Substitutions in a nanobody against a NifU family protein

Target, a NifU family protein from a Patescibacteria bacterium: MEHPWREHVEAVLDEIRPALEMHGGGATFLGVSGKKVLLKLSGSCNGCPMSAMTFGIMAEDMIRERVPEVEQVVYEDTAA

Starting nanobody (VHH): QVQLQESGGGLVQAGGSLRLSCAASGSTLRNYFVGWYRQAPGKEREQVAGIGINGSTYYADSVKGRFTISRDNDTVYLQMNSLKPEDTAVYYCAAITREAYLLILDEAYWGQGTQVTVSS

Backbone model:
């Protein structure tokens, strides 16, 4: 069985999907570590200041709305 | 329509602190994702921090541990501590709703900027 939070995380990613794809990106649910949700961002929009960072903040907000127990969303392999 | 105004910039010596504010006239920022950005002469604009509607935050590595973004319903703040000369830039706030972002609308609102100058 998948982690119980997976369904909620995937629902958030599905809601953001049109905007994420339009900015050339993708996101993958990697799993849970303690109370942290781990995501991988790929193809981030470099030079689009509202798209990449707003996506990360927005996803975290939406995940925590569905799963209040989540304390943080962590993004792996994100270019700085 | 939302009009943003930054305040709190100025001249400060290295190691000092400043607190920037971003406020909307004619509306609140309650339903906005808000970011702080900066642009130094000859450089590309970069986001230094962002805050979501429910308090989720993001910081660029260059400012993490030194800058803190926070908000109330009407105002978004950027507390800048341990300032360095390389933090010298014009700082902008920008706001966008979830709907505007998700529908890929070009409806982000920007402030006019506030100068921060950090001398050595």

The site centred on the target's helical stretch from Met53 to Glu65, which offered hydrophobic side chains (Met53, Phe55, Ile57, Met58) and acidic ones (Glu60, Asp61, Glu65). The nanobody's CDR2 met the acidic part, while CDR3 covered Met58, the loop residue Met50 and another helix carrying Ile16, Ala19 and Met22.

All structures and binding outcomes here were computed, and none was measured. Numbering runs sequentially along each chain, without an antibody scheme. Each mutant was made from, and compared with, the best design so far, called the template.

1. With I104F/A108W introduced, predicted binding held steady. In CDR3, Phe104 kept the isoleucine's contact with target Met22 and exchanged Ala19 for His23. Trp108 only grazed target Met50 and Thr54, where alanine had made no lasting contact. Some packing was lost elsewhere, and the two larger rings together brought no net benefit, so neither was kept.

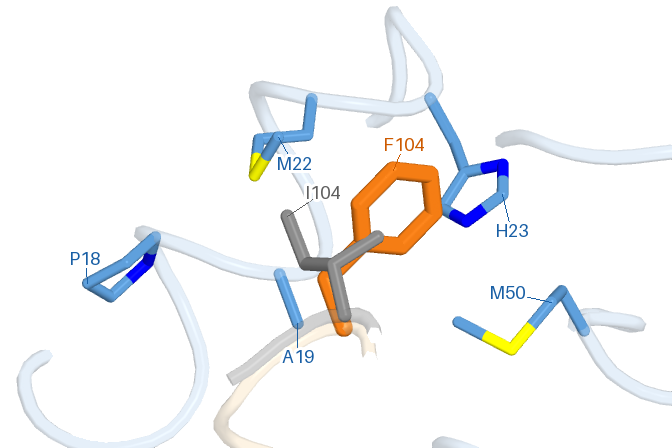
I104F beside target Ala19, Met22 and His23, with the old side chain gray, the new one orange and target residues blue. Each close-up shows one of several predicted models, with close polar atoms joined by dashes; only those that persist from model to model count as bonds in the text.

2. The R98L mutant was predicted to bind about as well as the template and was set aside. Leucine at this CDR3 position lay against target Met58 and Met62, just as arginine had. This suggests that the hydrocarbon part of arginine supplied packing that leucine could match.

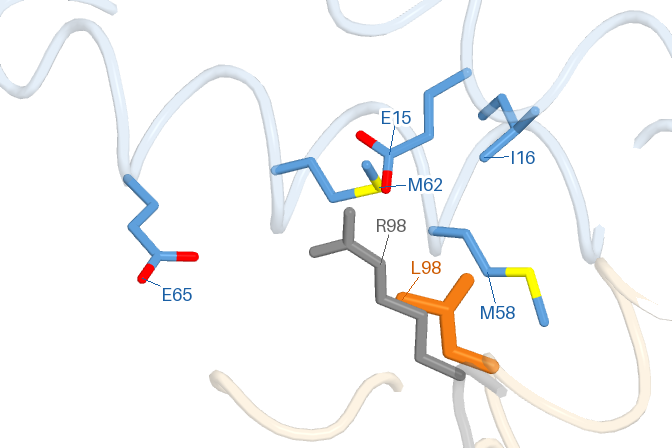
R98L with target Met58, Met62 and Glu65.

3. One would expect F33W to bind just as tightly as the template. In CDR1, tryptophan preserved the phenylalanine's contacts with target Ile57, Met58 and Asp61 and added a hydrogen bond to Asp61. Binder Leu102 meanwhile lost touch with target Met58. The extra bond yielded no overall gain, and Phe33 stayed.

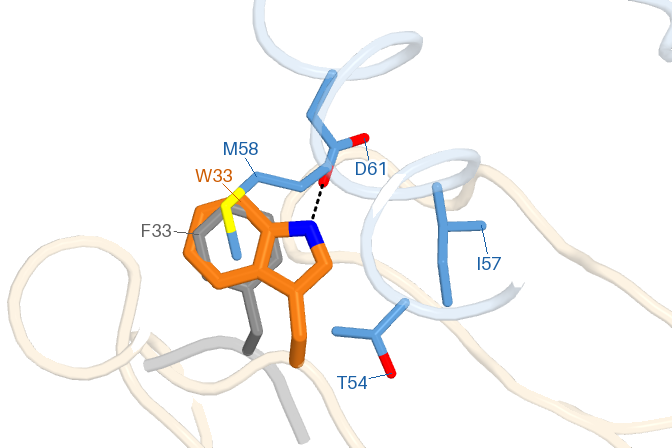
F33W with target Ile57, Met58 and Asp61.

4. Against the template, L102A/I104T tied on predicted binding. Leu102 in CDR3 had rested on target Ile16 and Met58, whereas alanine merely brushed Glu15 and Ile16. Thr104 covered target Ala19 and Met22 as isoleucine had. The loop apparently tolerated less hydrophobic bulk here, but the pair was not carried forward.

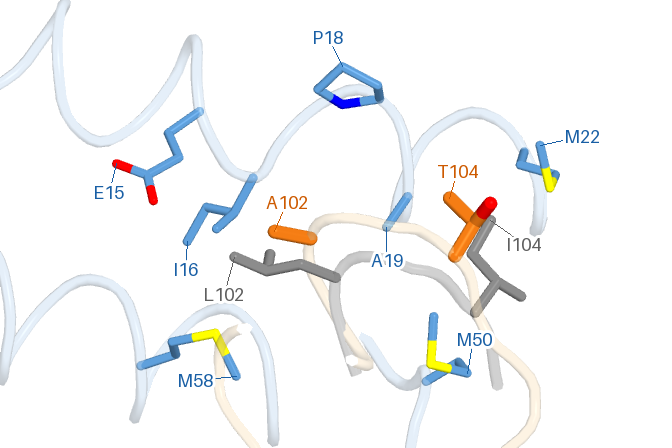
L102A/I104T with target Ile16, Ala19, Met22 and Met58.

5. Introducing Y101L gave tighter predicted binding, and this mutant became the template. Tyr101 in CDR3 had contacted target Ala19, Met50, Thr54, Phe55 and Met58, and leucine retained all but Ala19. Binder Ile104 gained target Met50, while binder Arg98 lost Met62. A compact aliphatic side chain may suit this largely nonpolar patch better than a long ring tipped with a hydroxyl.

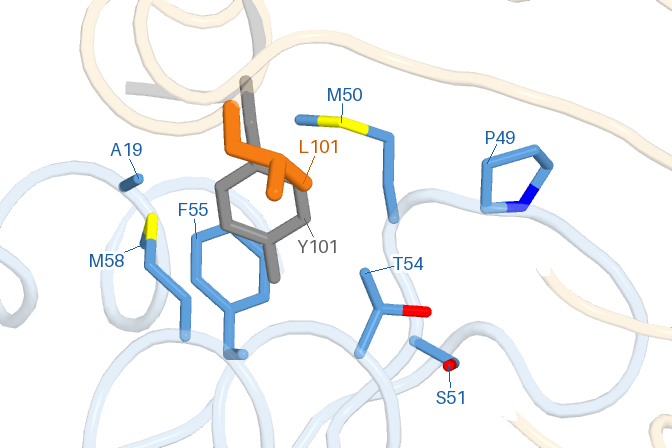
Y101L with target Met50, Thr54, Phe55 and Met58.

6. The Y58R mutant bound better in the model and was carried forward. Arginine at this CDR2 position lay along target Met53, Ile57 and Tyr75, the same residues that tyrosine touched in the template. The contacts therefore did not explain the improvement.

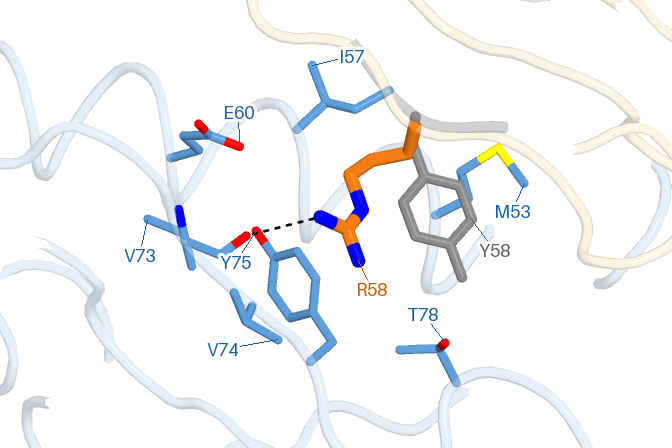
Y58R with target Met53, Ile57, Glu60 and Tyr75.

7. One would expect R58D to hold the target as tightly as the template did. Aspartate stayed against target Met53 and Ile57 but no longer reached Tyr75. Since reversing the charge made little difference, arginine's advantage over tyrosine was probably not a matter of positive charge. Arg58 remained.

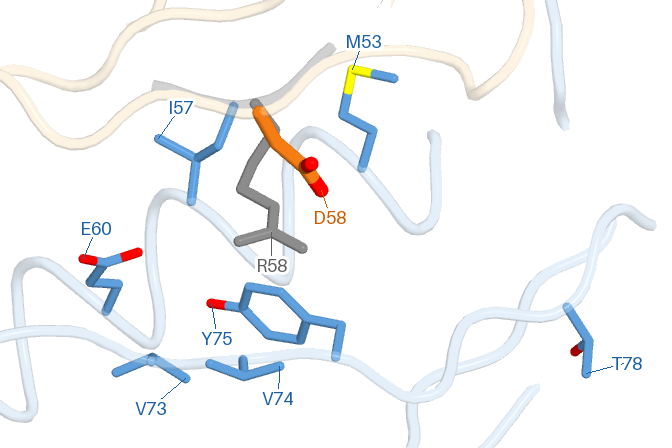
R58D with target Met53, Ile57 and Tyr75.

8. Against the template, I104G won on predicted binding and was adopted. Isoleucine's packing against target Ala19, Met22 and Met50 gave way to a hydrogen bond from the binder's backbone to target His23. Glycine may have let CDR3 bend or approach in a way that isoleucine, phenylalanine and threonine did not, although the last two were tested only in pairs.

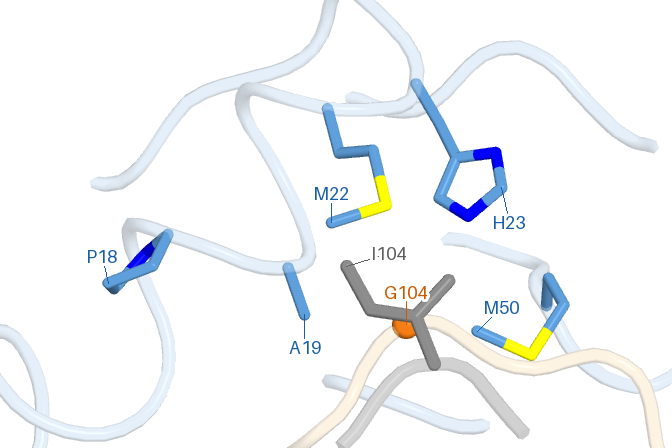
I104G with target Ala19, Met22, His23 and Met50.

9. With N54R introduced, computed binding stayed level. Both residues at this CDR2 position touched target Asp61 and bonded to it through the backbone. Arginine replaced the hydrogen bond to target Glu65 with a salt bridge and added packing. The cost of desolvating and ordering a long charged side chain may have cancelled that benefit, and Asn54 was retained.

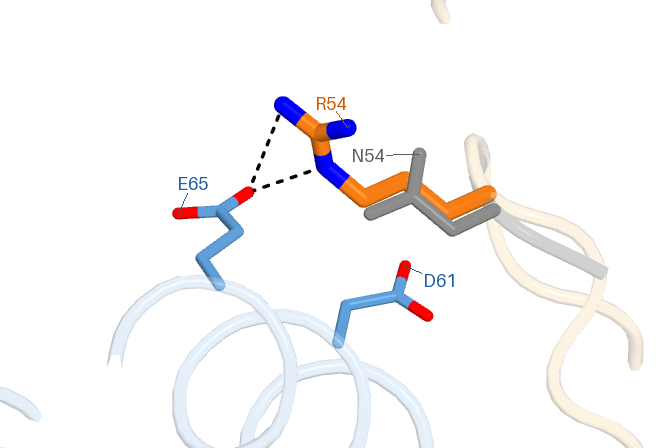
N54R with target Asp61 and Glu65.

10. The G52A mutant was modelled to bind about as well as the template. Glycine in CDR2 had hardly reached target Ile57 and Asp61, and the added methyl group settled against both, while binder Arg58 lost its contact with Ile57. There seemed to be room for a small side chain but little to gain, so Gly52 stayed.

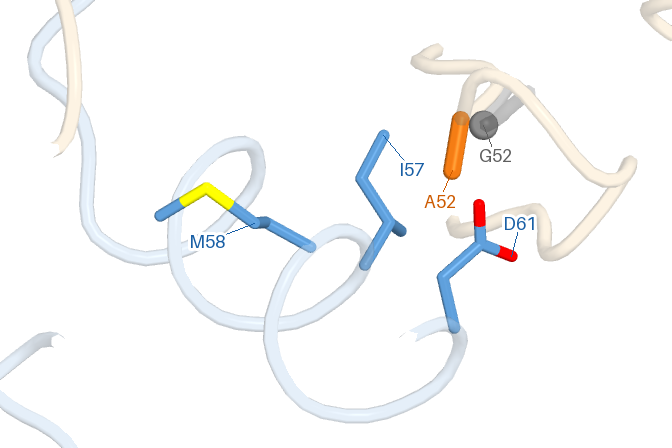
G52A with target Ile57, Met58 and Asp61.

11. One would expect S56F to match the template in binding. Ser56 in CDR2 had touched target Glu60 and hydrogen-bonded to Asp61. Phenylalanine gave up the bond and spread across Glu60, Asp61 and Arg64. Broader packing plausibly made up for the lost polar contact, and the template was unchanged.

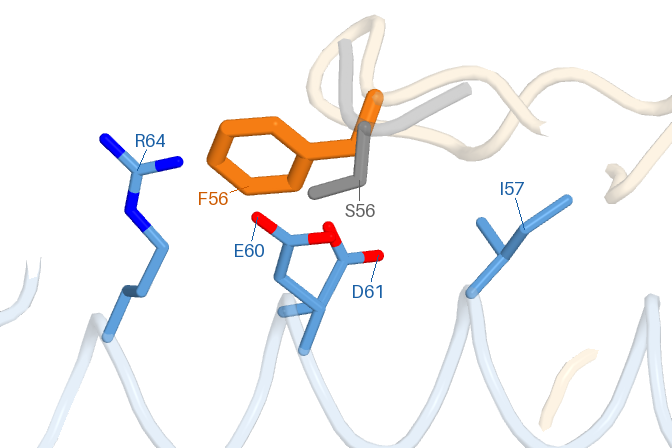
S56F with target Glu60, Asp61 and Arg64.

12. Against the template, I96F lost on predicted binding and was dropped. This CDR3 position touched target Pro49 with either side chain, but with the ring present, binder Tyr37 came away from Pro49 and binder Leu101 from target Phe55. The added bulk probably disturbed neighbouring contacts without supplying new ones.

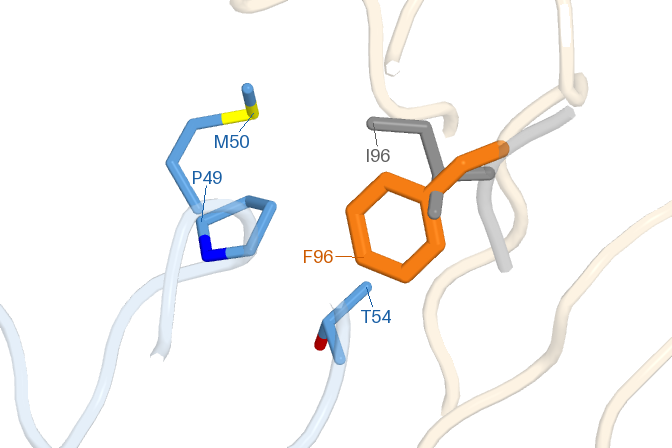
I96F with target Pro49, Met50 and Thr54.

13. Introducing R58N left predicted binding steady, and arginine again stayed. Like aspartate, asparagine kept target Met53 and Ile57 and lost Tyr75. Positive, negative and neutral polar residues thus performed alike at this position, which suggests that reaching Tyr75 mattered little.

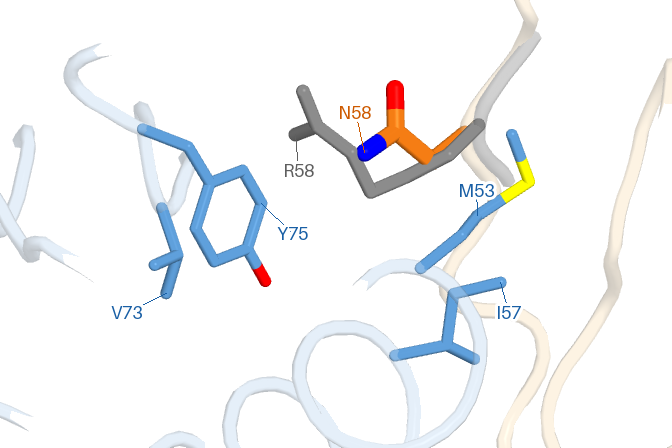
R58N with target Met53, Ile57 and Tyr75.

14. The G50Y/G52F mutant was predicted to bind far worse and was discarded. Of these CDR2 glycines, Gly50 had skimmed target Met53 and Ile57, and Gly52 had skimmed Ile57 and Asp61. Tyr50 now met target Thr54, and Phe52 pressed on Ile57 and Asp61. Some contacts formed elsewhere, but binder Ser56 lost its hold on target Glu60 and Asp61, and binder Asn54 its packing against Asp61. The rings likely crowded a close approach, though neither was tested alone.

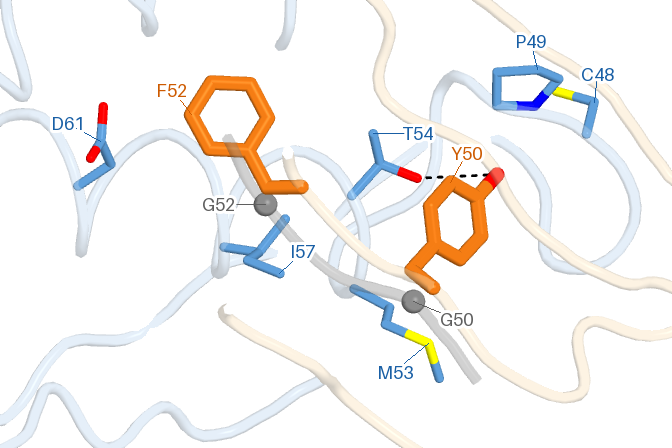
G50Y/G52F with target Met53, Thr54, Ile57 and Asp61.

15. One would expect L101I to bind just as tightly as the template. Isoleucine kept the leucine's contacts with target Thr54, Phe55 and Met58 but not Met50, and the binder's framework Gln47 lost a hydrogen bond to Thr54. The patch appeared to accept either aliphatic isomer, and Leu101 remained.

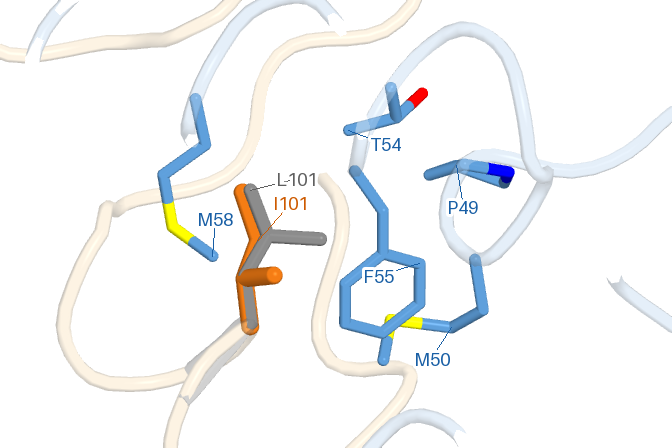
L101I with target Met50, Thr54, Phe55 and Met58.

16. Against the template, S56H was a predicted tie and was not kept. Histidine preserved serine's contact with target Glu60 and its hydrogen bond to Asp61, adding packing and a hydrogen bond with Arg64. As with phenylalanine, extending to target Arg64 brought no evident advantage.

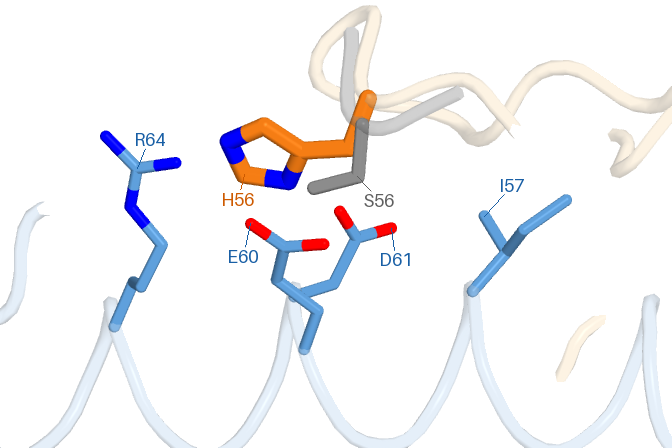
S56H with target Glu60, Asp61 and Arg64.

17. Introducing F33N/R58K gave tighter predicted binding, and both substitutions were kept. Phe33 had rested on target Ile57 and Met58, whereas Asn33 only grazed Ile57 and Asp61. Lys58 retained arginine's contacts with target Met53, Ile57 and Tyr75 and added a salt bridge to Glu60 and a hydrogen bond to the Val73 backbone. Binder Ser56 also gained hydrogen bonds to target Glu60 and Asp61, and binder Leu102 reached Met62. The richer polar network is a plausible cause, but neither substitution can be credited separately.

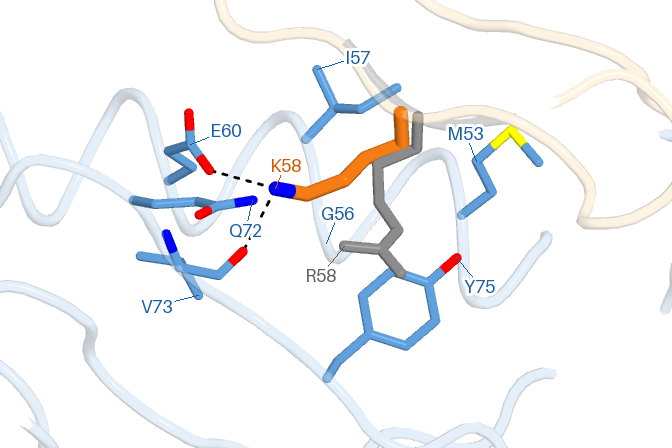
R58K with target Met53, Ile57, Glu60, Val73 and Tyr75.

The best design overall was F33N/Y58K/Y101L/I104G, which was predicted to bind far better than the starting nanobody and had a confidently modelled interface.

Its sequence: QVQLQESGGGLVQAGGSLRLSCAASGSTLRNYNVGWYRQAPGKEREQVAGIGINGSTKYADSVKGRFTISRDNDTVYLQMNSLKPEDTAVYYCAAITREALLLGLDEAYWGQGTQVTVSS

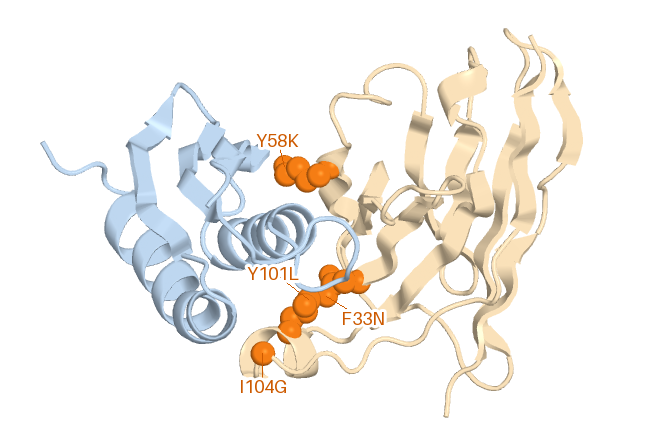
The whole final complex, with the target pale blue, the binder pale orange and the side chains that differ from the start as orange spheres.

For this target, the predictions favor compact hydrophobic packing beside a polar network. In CDR3, that means leucine or isoleucine at 101 against target Thr54, Phe55 and Met58, and glycine at 104, whose backbone bonded to target His23. Binder Arg98 and Leu102 covered target Met58 and Met62, though both positions tolerated change. Isoleucine is preferred to phenylalanine at 96, where it shared target Pro49 with the framework's Tyr37 and Trp110.

In CDR2, the predictions favor hydrogen bonds from positions 53, 54 and 56 to the target's acidic patch of Glu60, Asp61 and Glu65, several of them made by the backbone. Position 58 did better with a polar, nonaromatic residue than with tyrosine, and best as lysine paired with Asn33. Larger side chains at 33, 54 and 56 offered no predicted gain. The things to avoid are a bulky ring at 96 and, above all, aromatic residues at 50 and 52 together, where the predictions support keeping glycine or, at 52, alanine.